Designing a nanobody against tubulin-specific chaperone A

A leucine lies among lysines and glutamates on one helix of tubulin-specific chaperone A from Schizosaccharomyces pombe, an oily spot on a charged surface. This protein is the target, and the binder is a nanobody.

The target sequence: MSNTVRSLVIKTNVVKRIIKDVELAHIDINEAEKRVQSKIDNGEDSAEIEHQKFVLKKHLEALPDALVRLRNATNDLESISSDSAYEGTPELEQANEYLEKAKEVIEKEQTNFPTNGYH

The starting nanobody: ELQLVESGGGLVQAGGSLTVSCAASGFTLSSYIMGWSRQAPGKERELVAYITSSGVTYYEDTVKGRFTISRDNAKNTLYLQMNSLKPEDTAMYYCARYELSGGFSIYWGQGTQVTVSG

Computed backbone of the complex, before any changes:
């Protein structure tokens, strides 16, 4: 594997991992929300309920962070995958597969992430 | 079509009060976890309050007792009432809808600026 093809593989694997992180973030939010509600319904201790509310807060924060990382990693992979030296390689084929999947994930999520933050 | 439109930001003196609003269209706001996040210059975005579909609320420690998240289901609008404002509350404030079932949908508004002087 040439050094340039290795960069393609590394950035493809970054995109693949972040896609999984986005999927897990949605699952974690759903499970944490159910857990908060269940503990309230069962009349559990207020300190425990507040702890579970904080856990839900952490999962809610993790989702937009993962989507920002996915957008950045997808842009990085797309940028390097345009090099004609990769044409016909199985590494470019895999990169294109994950680019397509990442763009589908981003399309399902709102693309107007906050841009008025720190520069 | 899904929309979140924040409004009500502005300049306010320290110790003052301000309410920001988020008008939702294209979905029923009370069916989702809704949240207010803020991002100040040089800081990471932070979730300062959320309200679940069942009405359970949470507040980040630095705003607890000063901020109140609420919703008006008839107007399909989310609110953040901010009292006892401090300069460190200066930030762009965003509302968000979190998808709970079957999808990878999170939707953000464009934000409304809150600036606290003094």

All structures and outcomes here are computed, so statements about binding describe predicted interfaces that no experiment has tested. Each trial alters the parent, the best design so far. Numbering is sequential rather than by an antibody scheme, and residues belong to the nanobody unless marked as the target's.

What does I106→V do in CDR3, where isoleucine rests against target L63, P64 and L67 and hydrogen-bonds through its backbone to target E109? The variant matches the parent in silico and is not kept. Valine loses target L67 but retains the rest and adds a backbone bond to target Q110, which may compensate.

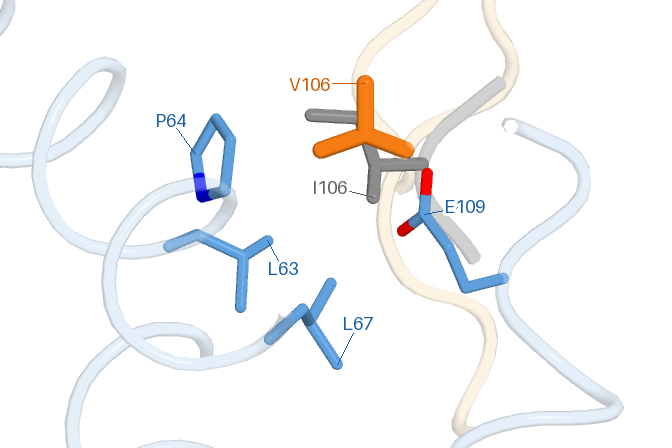
I106→V beside target L63, P64, L67 and E109, with the old side chain gray, the new one orange and target residues blue. Throughout, dashed lines are the polar contacts of just the one model drawn; the text follows the consensus of the predictions, so the two can differ.

How does S54→D fare in CDR2, where serine hydrogen-bonds to target Q37? By the model, binding is about as likely, and serine stays. Aspartate touches the same glutamine without the bond, suggesting that the bond matters little.

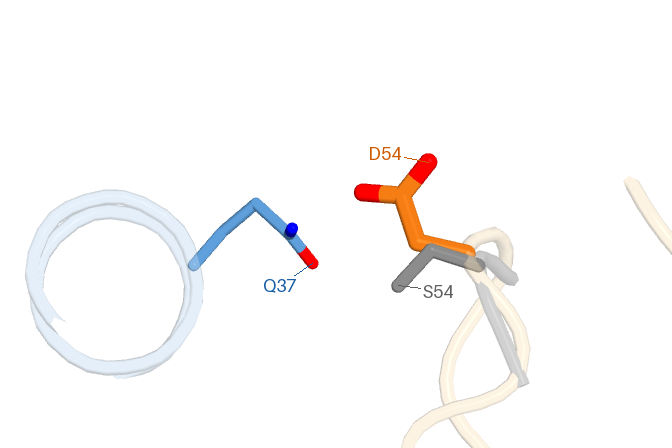
S54→D next to target Q37.

What about Y107→T, replacing a CDR3 ring that leans on target Q110? It ties with the parent in silico and is set aside. Threonine hydrogen-bonds to target N112 instead, while framework contacts with target P64 and P114 lapse, plausibly an even trade.

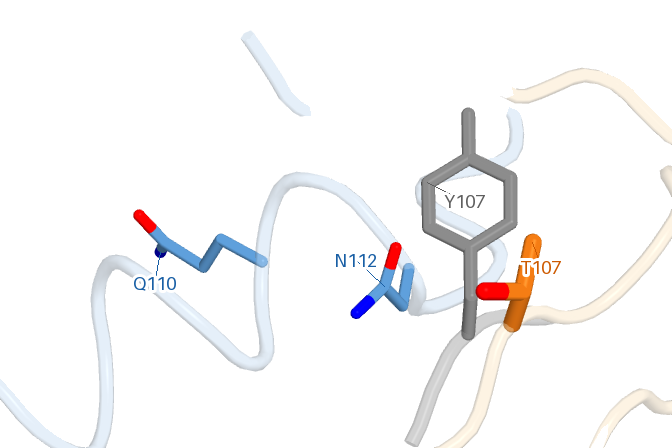
Y107→T with target Q110 and N112.

What follows from V56→L, where the CDR2 valine nestles against target I40 and K53? The design underperforms in silico, so valine remains. Leucine keeps target I40 but loses target K53, so a longer side chain may fit this spot poorly.

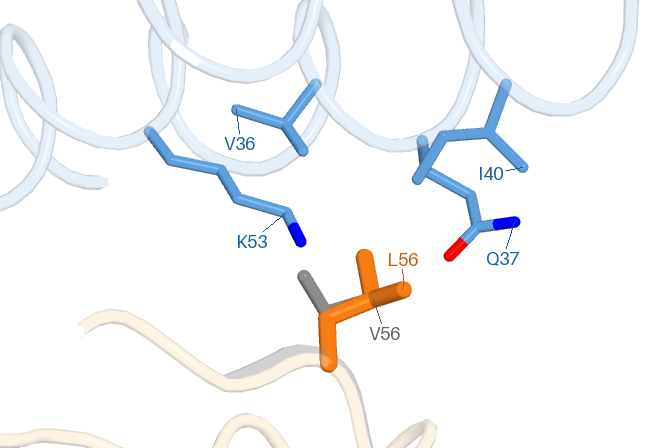
V56→L among target V36, Q37, I40 and K53.

How does T52→H + L100→Y compare, when T52 in CDR2 only grazes target E33 and L56, and L100 in CDR3 brushes target I29 and N30? The model rates it less likely to bind, and both changes are dropped. Histidine hydrogen-bonds to target E33 and tyrosine meets target I29 and E33, but W108 loses target F113. Added bulk may unsettle the wider interface, though neither change can be singled out.

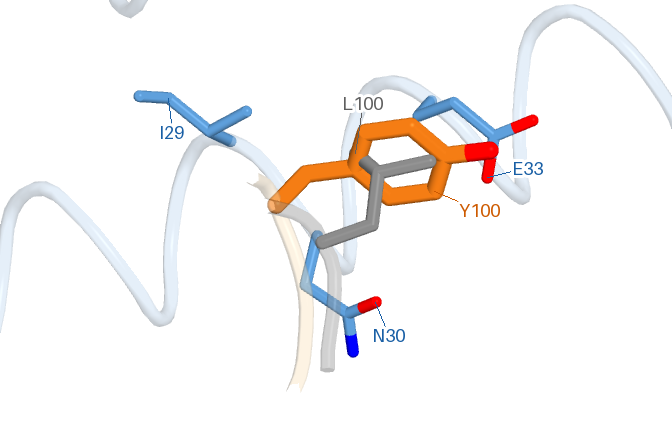
L100→Y near target I29, N30 and E33.

What comes of Y58→M + G103→L, given that the CDR2 tyrosine lies along target K53, F54 and K57 and the CDR3 glycine's backbone bonds to target H26? The pair probably underperforms in silico and is not adopted. Methionine keeps the tyrosine's partners, while leucine gives up the bond and touches target K108. I106 also loses target L63, hinting at a displaced CDR3.

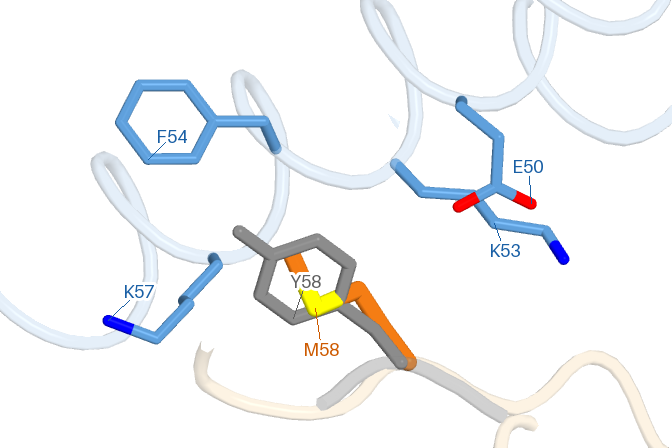
Y58→M facing target E50, K53, F54 and K57.

And V56→Y + F104→K, replacing the valine at target I40 and K53 and a CDR3 ring against target V22, E23 and H26? This design is far less likely to bind, by the model, and is discarded. No reliable complex is predicted, so contacts cannot assign the cause. Crowding at position 56 would fit the leucine result, but the lysine may contribute.

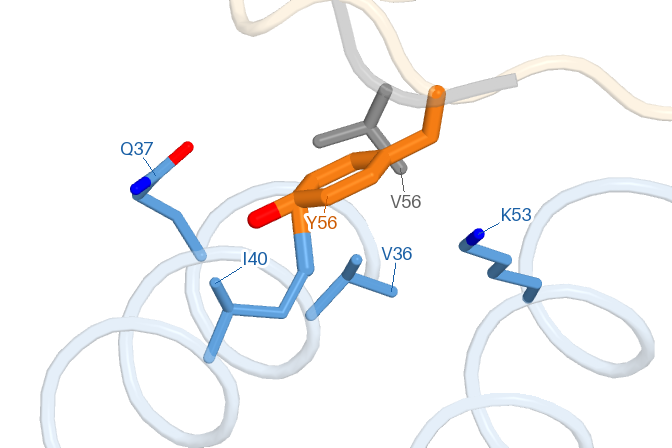
V56→Y with target V36, Q37, I40 and K53.

What happens with V56→N, a polar residue where valine meets target I40 and K53? In silico it underperforms, leaving the parent in place. Asparagine hydrogen-bonds to target Q37 but loses both original contacts. Taken together, the variants suggest that this spot suits a compact, nonpolar side chain.

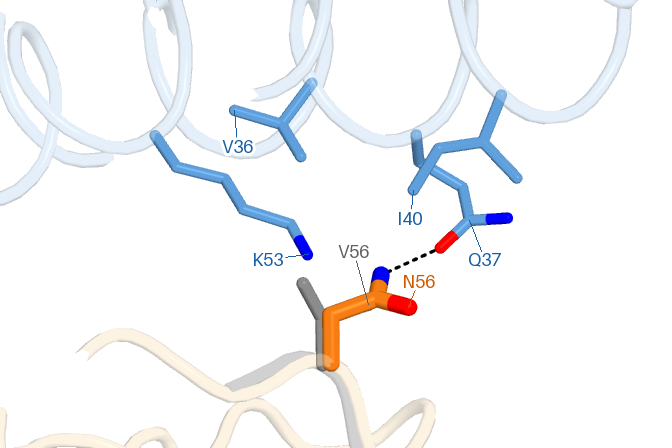
V56→N beside target V36, Q37, I40 and K53.

What does F104→P do, removing the phenyl ring from target V22, E23 and H26? It slightly outperforms the parent in silico and takes its place. Proline only skims target K108 and E109, while L100 settles against target I29. Because proline restricts the backbone, the gain may come from the shape of CDR3.

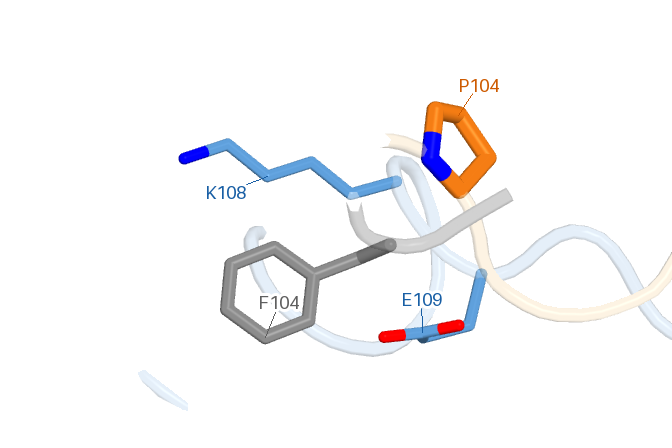
F104→P near target K108 and E109, with the old binder laid onto the new pose.

How does Y98→H fare, where the CDR3 tyrosine covers target L60, the leucine amid the charges? Binding becomes far less likely, by the model, and tyrosine stays. The prediction finds no dependable arrangement. Histidine is smaller and more polar, and may shield the leucine too poorly.

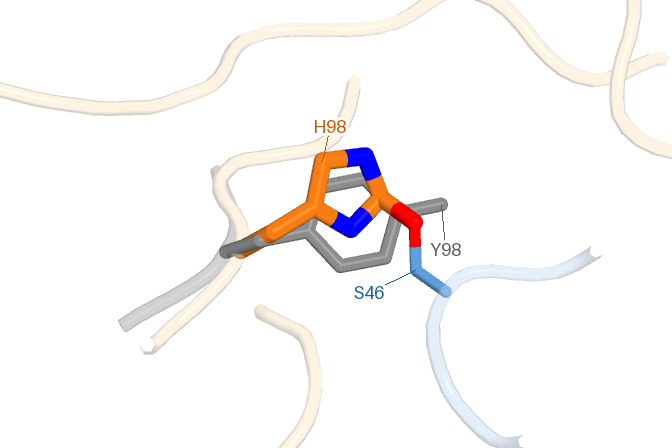
Y98→H with target S46, the old binder laid onto the new pose.

What about Y98→A, leaving a methyl group in place of that ring on target L60? It underperforms by a wide margin in silico and is dropped. Again the nanobody cannot be placed with confidence. Both results suggest that a large aromatic ring is needed, to cover the leucine or to support CDR3.

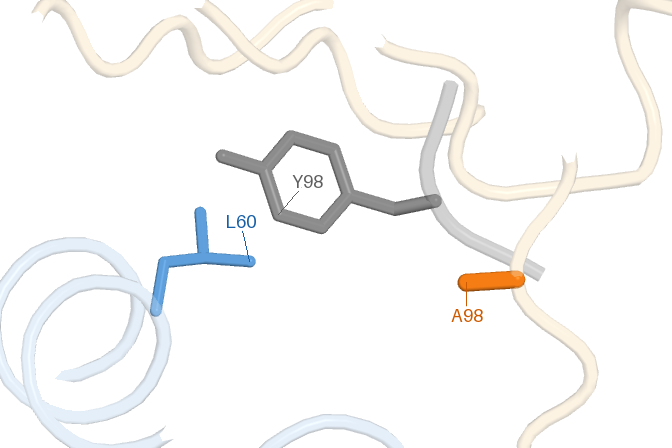
Y98→A opposite target L60.

What follows from S105→A in CDR3, where serine bonds to target E109 through both backbone and side chain? The model finds binding about equally likely, so the parent stands. Alanine keeps the backbone bond and touches target H26 and L63, which may offset the lost hydroxyl.

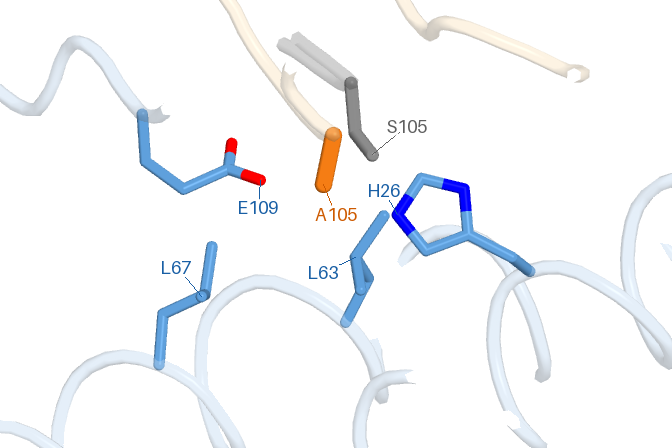
S105→A among target H26, L63, L67 and E109.

How does E99→D + P104→F compare, when the CDR3 glutamate has no lasting target contact and the proline grazes target K108 and E109? It slightly underperforms in silico, and neither change is kept. Aspartate also stays clear of the target, and phenylalanine meets target H26, I29 and L63. The ring may displace its neighbours, since S105 loses its backbone bond to target E109 and I106 loses target L63.

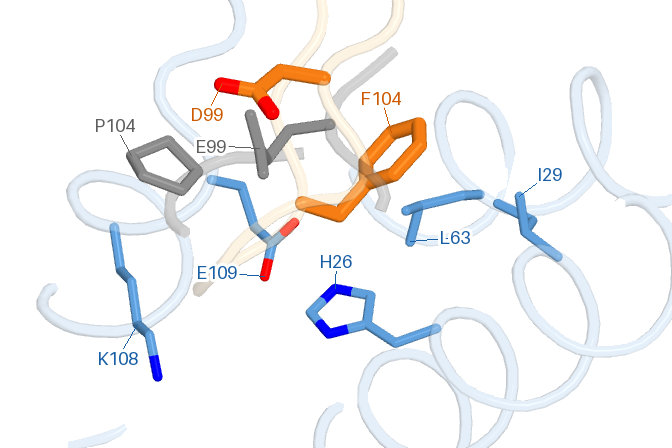
E99→D + P104→F with target H26, I29, L63, K108 and E109.

What comes of S54→K + Y58→G, replacing the serine bonded to target Q37 and the ring along target K53, F54 and K57? The design is more likely to bind, by the model, and becomes the parent. Lysine rests against target Q37, and glycine makes no steady contact. Target K57 gains a backbone bond from framework L47 and contact with E60, although E60 also nears the like-charged target E61. Removing the ring may let the framework approach, but the credit belongs to the pair.

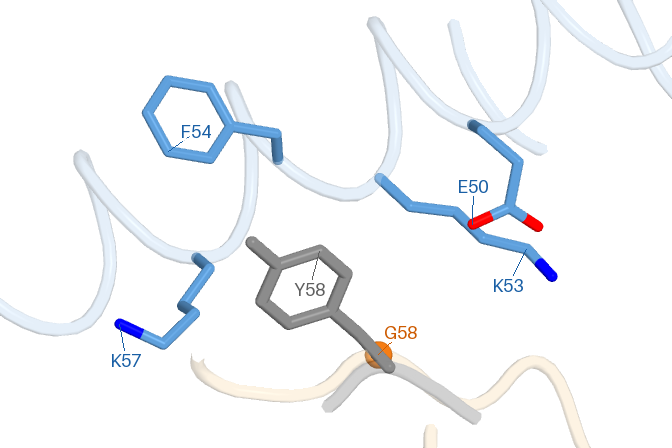
Y58→G facing target E50, K53, F54 and K57.

And T57→Y + S105→Y, at CDR2 and CDR3 residues whose backbones bond to target K53 and E109, respectively? The result is level in silico, and the parent is retained. The nanobody shifts: Y57 keeps its backbone bond and Y105 lies against target V105, K108 and E109, but E60 loses a salt bridge to target K57. Gains and losses seem to cancel.

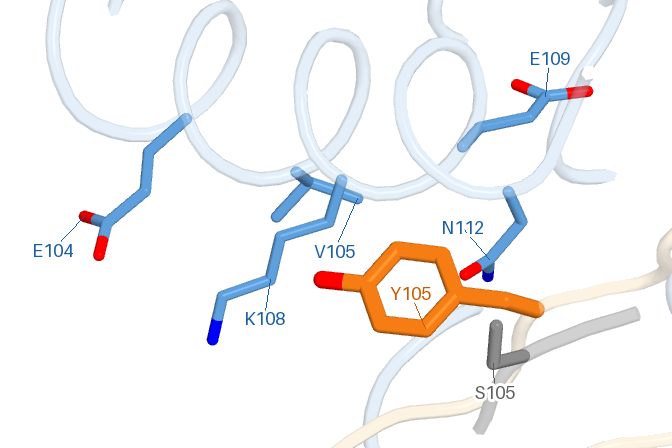
S105→Y near target V105, K108 and E109.

What does E99→D do alone, at a glutamate with no steady hold on the target? It outperforms the parent in silico and is carried forward. Aspartate has no steady contact either, but the nanobody moves, and target Q110 gains contact with Y107 and a backbone bond from W108. Direct contacts at position 99 do not explain this; the shorter side chain may reshape CDR3.

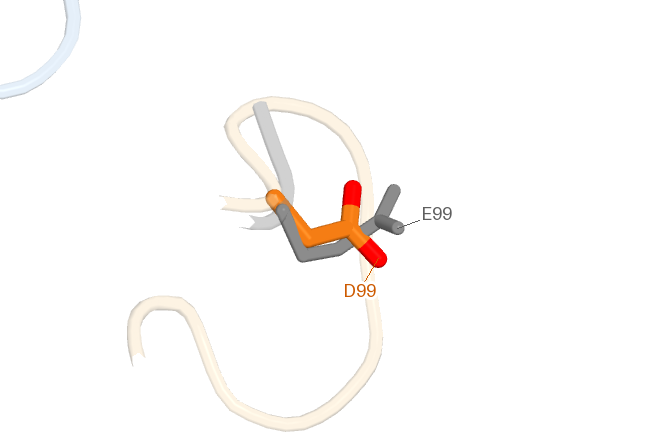
E99→D, with no target residue close enough to be drawn.

How does K54→Y + L100→W fare, where lysine touches target Q37 and leucine touches target I29 and N30? By the model it is less likely to bind, and it is dropped. Tyrosine keeps target Q37 and tryptophan meets target H26 and I29, but Y107 and W108 lose target Q110. The larger rings may push the nanobody off its previous seat.

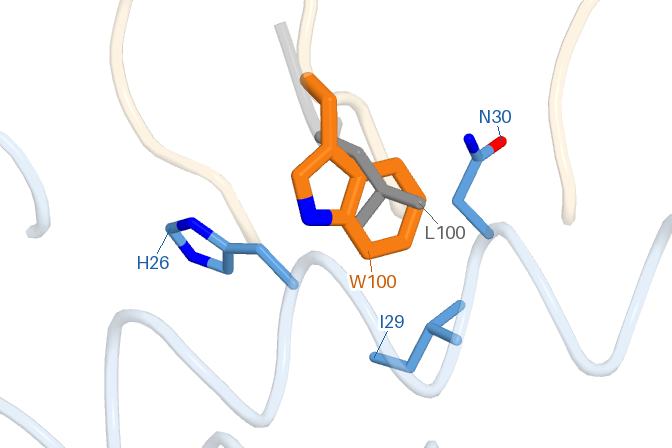
L100→W beside target H26, I29 and N30.

The best design overall carries S54→K + Y58→G + E99→D + F104→P. It far outperforms the start in silico, with a confidently predicted interface.

Its sequence: ELQLVESGGGLVQAGGSLTVSCAASGFTLSSYIMGWSRQAPGKERELVAYITSKGVTGYEDTVKGRFTISRDNAKNTLYLQMNSLKPEDTAMYYCARYDLSGGPSIYWGQGTQVTVSG

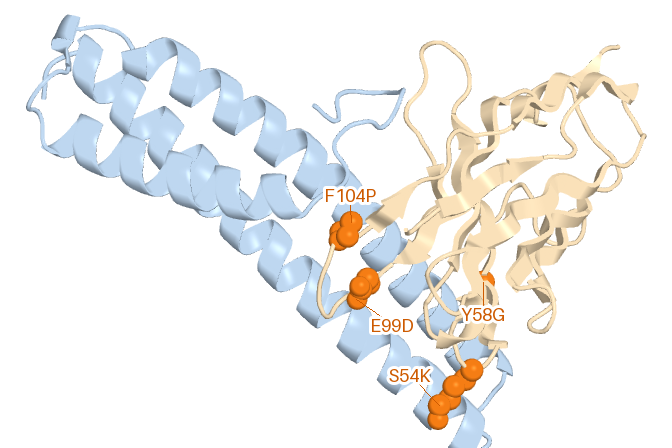
The whole final complex, with the target pale blue, the binder pale orange and side chains that differ from the start as orange spheres.

The predictions favor a binder that surrounds target L60 with nonpolar and aromatic side chains: I33, L47, Y50 and Y98, the last tolerating neither replacement tried. They also favor a compact valine at 56 against target I40 and K53, with I106 and W108 covering target P64. Polar contacts frame this core, including backbone bonds to target K53, K57, E109 and Q110, and salt bridges from E60 to target K57 and from K64 to target E50.

The model prefers proline at 104 and aspartate at 99, apparently for loop shape, and lysine at 54 together with glycine at 58. It disfavors shrinking Y98, making position 56 larger or polar, and placing a large ring at 100 alongside another at 52 or 54, where new local contacts come with losses elsewhere.